The starting design is an antibody Fv directed at a 7,8-dihydro-8-oxoguanine-triphosphatase from Paracoccaceae, possibly a single domain of that enzyme. All structures and binding effects described here are computed rather than measured.

Target sequence: MSGGFRVVGPLPDPVGWRGAAVLARDRQGRVLMQLRDDAAGIVAPGKWSLFGGGIEPGETPELAARREFREETGIDITADALHPLVMFASQARIDGVVHVFTLDRRVETGDVTLSEGAGFGFLTRSQVAQFDLIENFRGILLELEDF

Starting design: VH: QVQLVQSGAEVKKPGSSVKVSCKASGYTFLDHNIHWVRQAPGQGLEWIGYINPGNGKTEYNQKFKDKATITADESTNTAYMELSSLRSEDTAVYYCARKGPGLDYWGQGTLVTVSS VL: DIQMTQSPSTLSASVGDRVTITCSASSSVLFVHWYQQKPGKAPKLLIYTTLNLQSGVPARFSGSGSGTEFTLTISSLQPDDFATYYCHQGSRGTRTFGQGTKVEVK

Binder residues are marked HC (heavy chain) or LC (light chain) and numbered sequentially along each chain, without an antibody numbering scheme. Residues with no chain label belong to the target.

The Fv sits across the target's C-terminal helix and tail and a loop near its N terminus. E143, on the helix, pairs with HC K99 and forms hydrogen bonds with LC H33 and the HC G102 backbone. E145, in the tail, is held by HC N33, HC H35, HC Y50 and LC R95, while R125 forms a salt bridge with HC E59. LC L30 and LC F31 lie between V8 and the helix, and CDR-L2 and nearby framework residues follow the loop from R6 to P10. Each mutant is compared with the baseline, the best design up to that point.

## Mutant 1: LC S91->G

LC S91, in CDR-L3, rests against G139. Replacing it with glycine is expected to leave affinity for the target intact. The glycine only grazes L142, and LC F31 also loses contact with G139, which suggests that these contacts contribute little. The baseline keeps its serine.

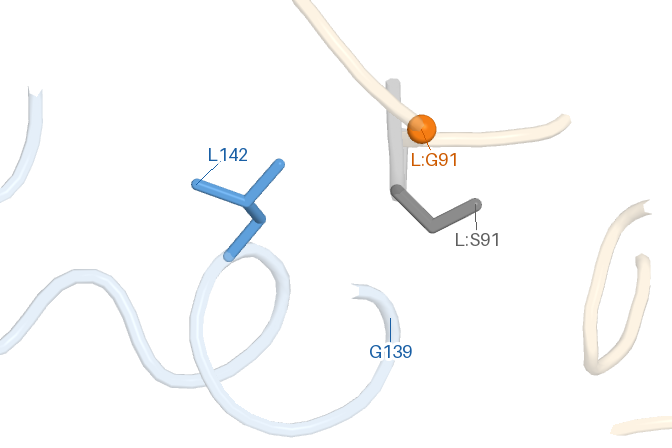
LC S91->G near G139 and L142, with the old side chain in gray, the new one in orange and target residues in blue. Here and below, any dashes link polar atoms that lie close in one sampled model; the text counts only contacts that most of the models share.

## Mutant 2: HC Y50->A

HC Y50, in CDR-H2, forms a hydrogen bond with R125 and lies against E145. Should it become alanine, recognition of the target is predicted to deteriorate sharply. The mutant cannot be placed reliably on the target and is discarded. Alanine lacks both the ring and the hydroxyl, so it probably leaves a gap beside E145.

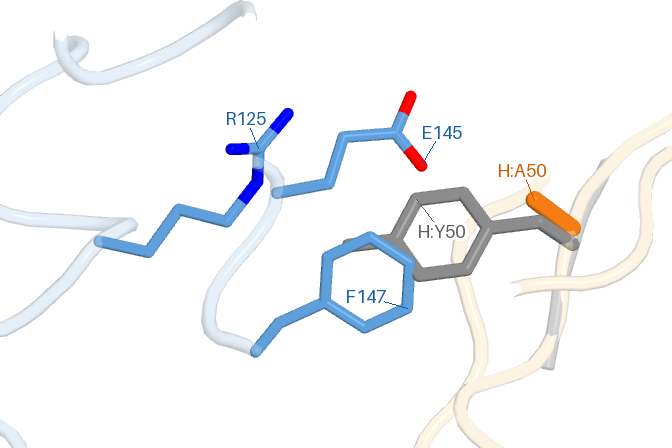
HC Y50->A, shown with R125, E145 and F147.

## Mutant 3: LC T50->Y

LC T50, in CDR-L2, has no consistent contact with the target. The tyrosine mutant is modelled as a far looser binder than the baseline, and it is set aside. No dependable binding geometry emerges. Since the neighbors of this threonine lie on V8 and G9, a large ring may crowd the fit against that loop.

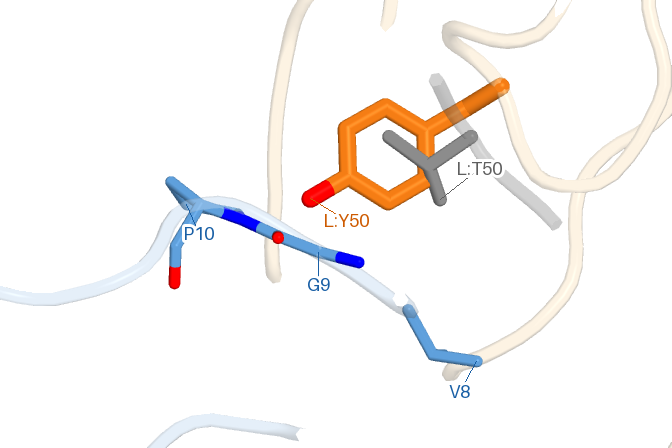
LC T50->Y beside V8, G9 and P10.

## Mutant 4: LC L30->Y

LC L30, in CDR-L1, nestles among V8, N136, G139 and I140. Tyrosine here is expected to lower affinity greatly. With the mutant's placement uncertain, the cause can only be inferred: a site that suits a compact, nonpolar side chain may have no room for a longer, rigid one with a polar tip. Leucine stays.

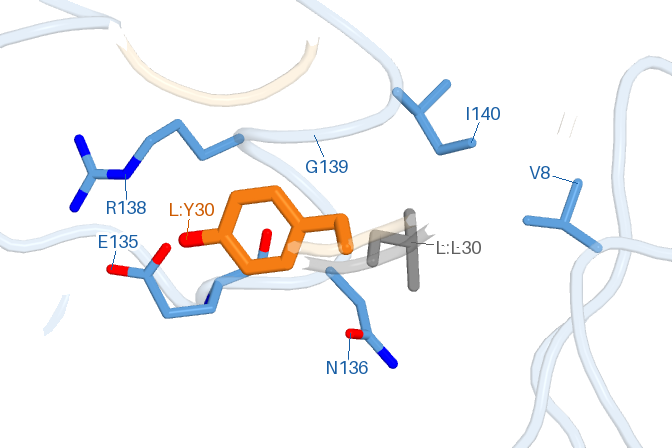
LC L30->Y laid onto the baseline pose, with V8, E135, N136, R138, G139 and I140.

## Mutant 5: LC S91->D

This substitution returns to the serine that rests on G139. With aspartate in its place, predicted recognition falls steeply, and no convincing complex is obtained. Because glycine is tolerated, loss of the serine is an unlikely cause. More plausibly, a carboxylate is costly to bury against a helix that already carries E135 and E143. The baseline is unchanged.

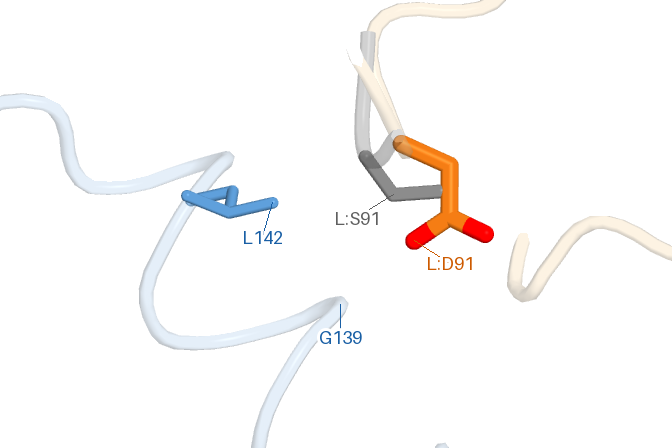
LC S91->D, shown with G139 and L142.

## Mutant 6: LC L51->W

LC L51, in CDR-L2, lies against G9. The tryptophan mutant is predicted to bind much more loosely than the baseline and is dropped. Its position on the target is unresolved. Glycine lets a partner approach the target backbone closely, and the bulky indole may prevent that approach.

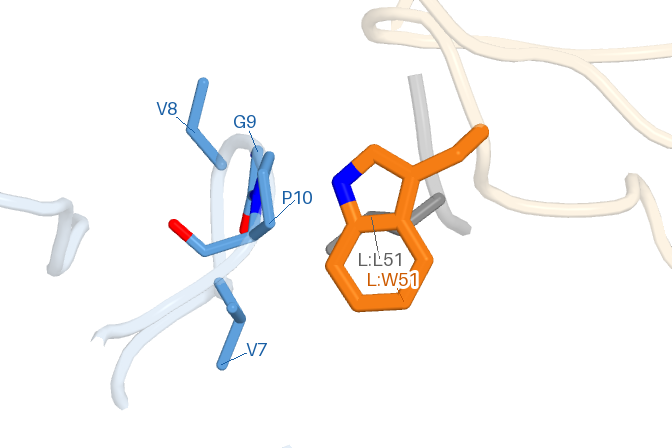
LC L51->W beside the loop from V7 to P10.

## Mutant 7: HC K99->H

HC K99, in CDR-H3, forms a salt bridge with E143, donates a hydrogen bond to its backbone, and lies along both E143 and E145. Histidine is expected to reduce affinity severely. The mutant finds no well-defined binding mode, so lysine is retained. Shorter and mostly neutral, histidine is probably a poor replacement between two glutamates.

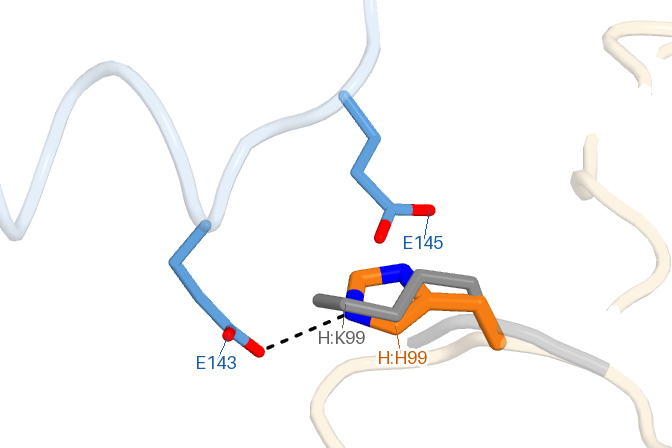
HC K99->H, shown with E143 and E145.

## Mutant 8: LC G90->V

LC G90, in CDR-L3, makes only glancing contact with L142. Should it become valine, recognition is predicted to improve. The new side chain sits against E143, and LC R95 gains a hydrogen bond to the L142 backbone, although LC L30 loses contact with G139. Valine likely fills space that glycine leaves empty and may also steady the loop. This mutant becomes the baseline.

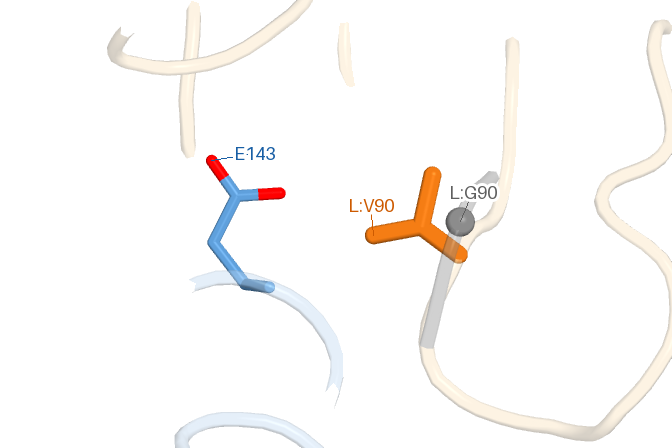
LC G90->V next to E143.

## Mutant 9: LC V90->A

The newly introduced LC V90, which contacts E143, is now shortened to alanine. The computed binding of this mutant is looser than that of the baseline. Alanine only brushes E143, and the bond from LC R95 to the L142 backbone disappears. Both glycine and alanine thus appear too small to fill the space, and valine is kept.

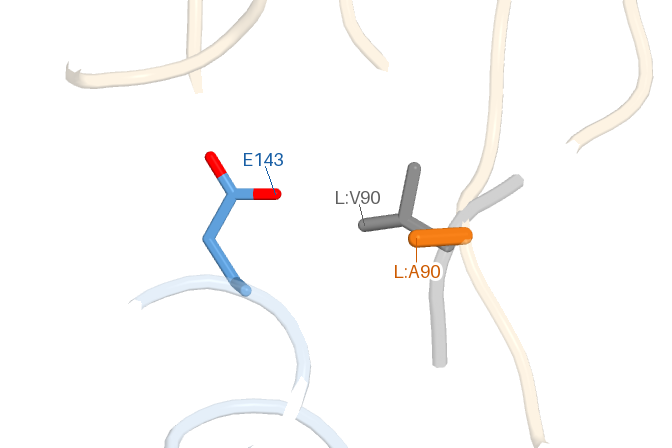
LC V90->A next to E143.

## Mutant 10: LC V29->L

LC V29, in CDR-L1, makes no persistent target contact. Leucine at this position is expected to raise affinity. It too stays clear of the target, so the contacts do not explain the gain, though it might adjust the loop bearing LC L30 and LC F31. The substitution joins LC G90->V in the baseline.

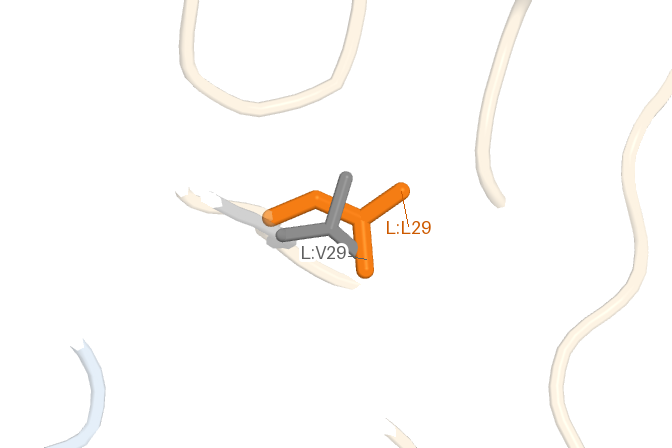
LC V29->L, with no target residue close enough to be drawn.

## Mutant 11: HC K99->H

The histidine substitution is repeated on the updated baseline, where HC K99 still pairs with E143 and touches E145. Recognition is again predicted to deteriorate, though less drastically. This time the contacts are resolved: histidine touches both glutamates and forms hydrogen bonds with the side chain and backbone of E143, but the salt bridge is absent. LC R92 also loses contact with E135. Both tests suggest that the positive charge matters, and lysine remains.

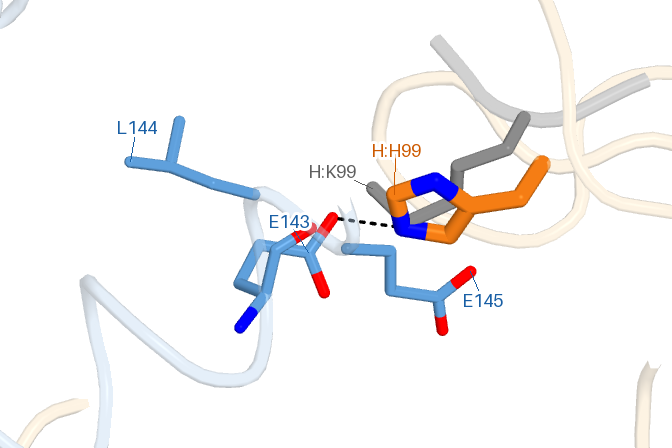
HC K99->H, shown with E143, L144 and E145.

## Mutant 12: HC P101->G

HC P101, in CDR-H3, lightly touches R6 and E143. The glycine mutant is predicted to bind less tightly than the baseline. Those light contacts persist, but HC K99 no longer lies snugly against E143, and the HC G102 backbone loses its hydrogen bond to that residue. Proline, which is retained, seems to hold the loop in a shape that positions its neighbors.

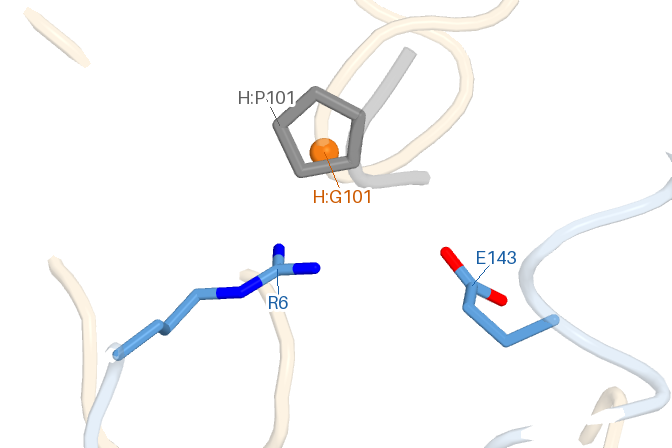
HC P101->G, shown with R6 and E143.

## Mutant 13: LC G93->S

LC G93, in CDR-L3, has no regular contact with the target. Serine is expected to increase affinity. It just reaches A129 and L142, while LC R92 loses its close contact with E135. These small changes hardly account for the gain, which may instead reflect a less flexible loop. The substitution is carried forward.

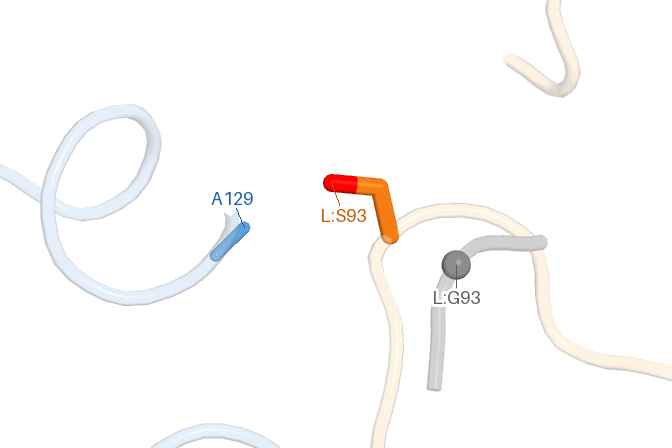
LC G93->S near A129.

## Mutant 14: LC T49->V

LC T49, in CDR-L2, lies against V8. Should valine replace it, recognition is predicted to weaken. Valine keeps the V8 contact and adds one with R6, so the contacts do not explain the decline. The two side chains are similar in shape, which hints at a role for the threonine hydroxyl. Threonine stays.

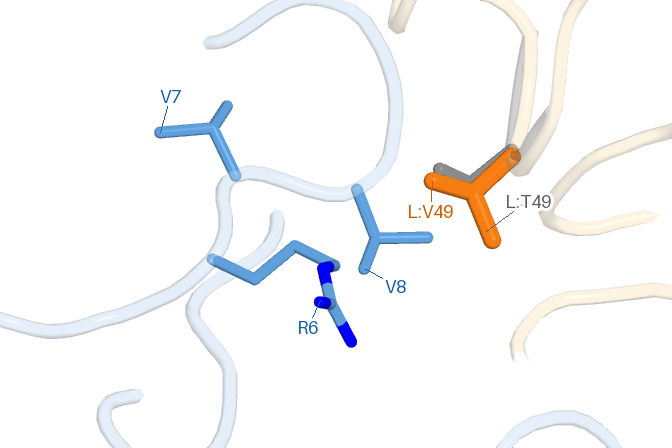
LC T49->V beside R6, V7 and V8.

## The resulting design

The best design carries LC V29->L, LC G90->V and LC G93->S, and is predicted to bind far better than the starting Fv.

Final design: VH: QVQLVQSGAEVKKPGSSVKVSCKASGYTFLDHNIHWVRQAPGQGLEWIGYINPGNGKTEYNQKFKDKATITADESTNTAYMELSSLRSEDTAVYYCARKGPGLDYWGQGTLVTVSS VL: DIQMTQSPSTLSASVGDRVTITCSASSSLLFVHWYQQKPGKAPKLLIYTTLNLQSGVPARFSGSGSGTEFTLTISSLQPDDFATYYCHQVSRSTRTFGQGTKVEVK

Its interface is modelled with confidence. Relative to the start, HC N52 and HC N55 form hydrogen bonds with the F147 backbone, LC L30 reaches F88, and LC R92 forms a salt bridge with E135. HC Y50 still lies against E145 but no longer bonds to R125. These shifts cannot be assigned to any single substitution.

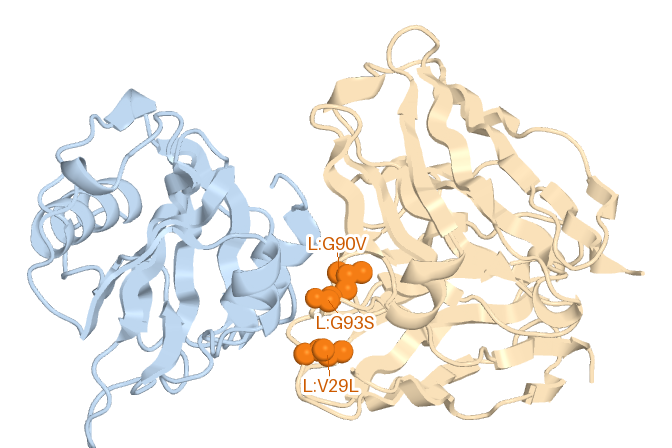
The final complex, with the target in pale blue, the binder in pale orange and the side chains that differ from the start as orange spheres.

## What the target asks of a binder

The predictions favor a binder built around E143 and E145. These glutamates are best served by a positive lysine at HC 99, an aromatic ring at HC 50 and a valine at LC 90, supported by polar partners at HC 33, HC 35, LC 33 and LC 95. The patch around V8 and I140 suits leucine at LC 30. Proline at HC 101, leucine at LC 29 and serine at LC 93 are also preferred, probably for their influence on loop shape.

The predictions disfavor larger aromatic residues at LC 30, LC 50 and LC 51, an acidic residue at LC 91, and valine in place of threonine at LC 49. They also argue against trimming HC 50 or LC 90, removing the charge at HC 99, or loosening CDR-H3 with glycine at HC 101.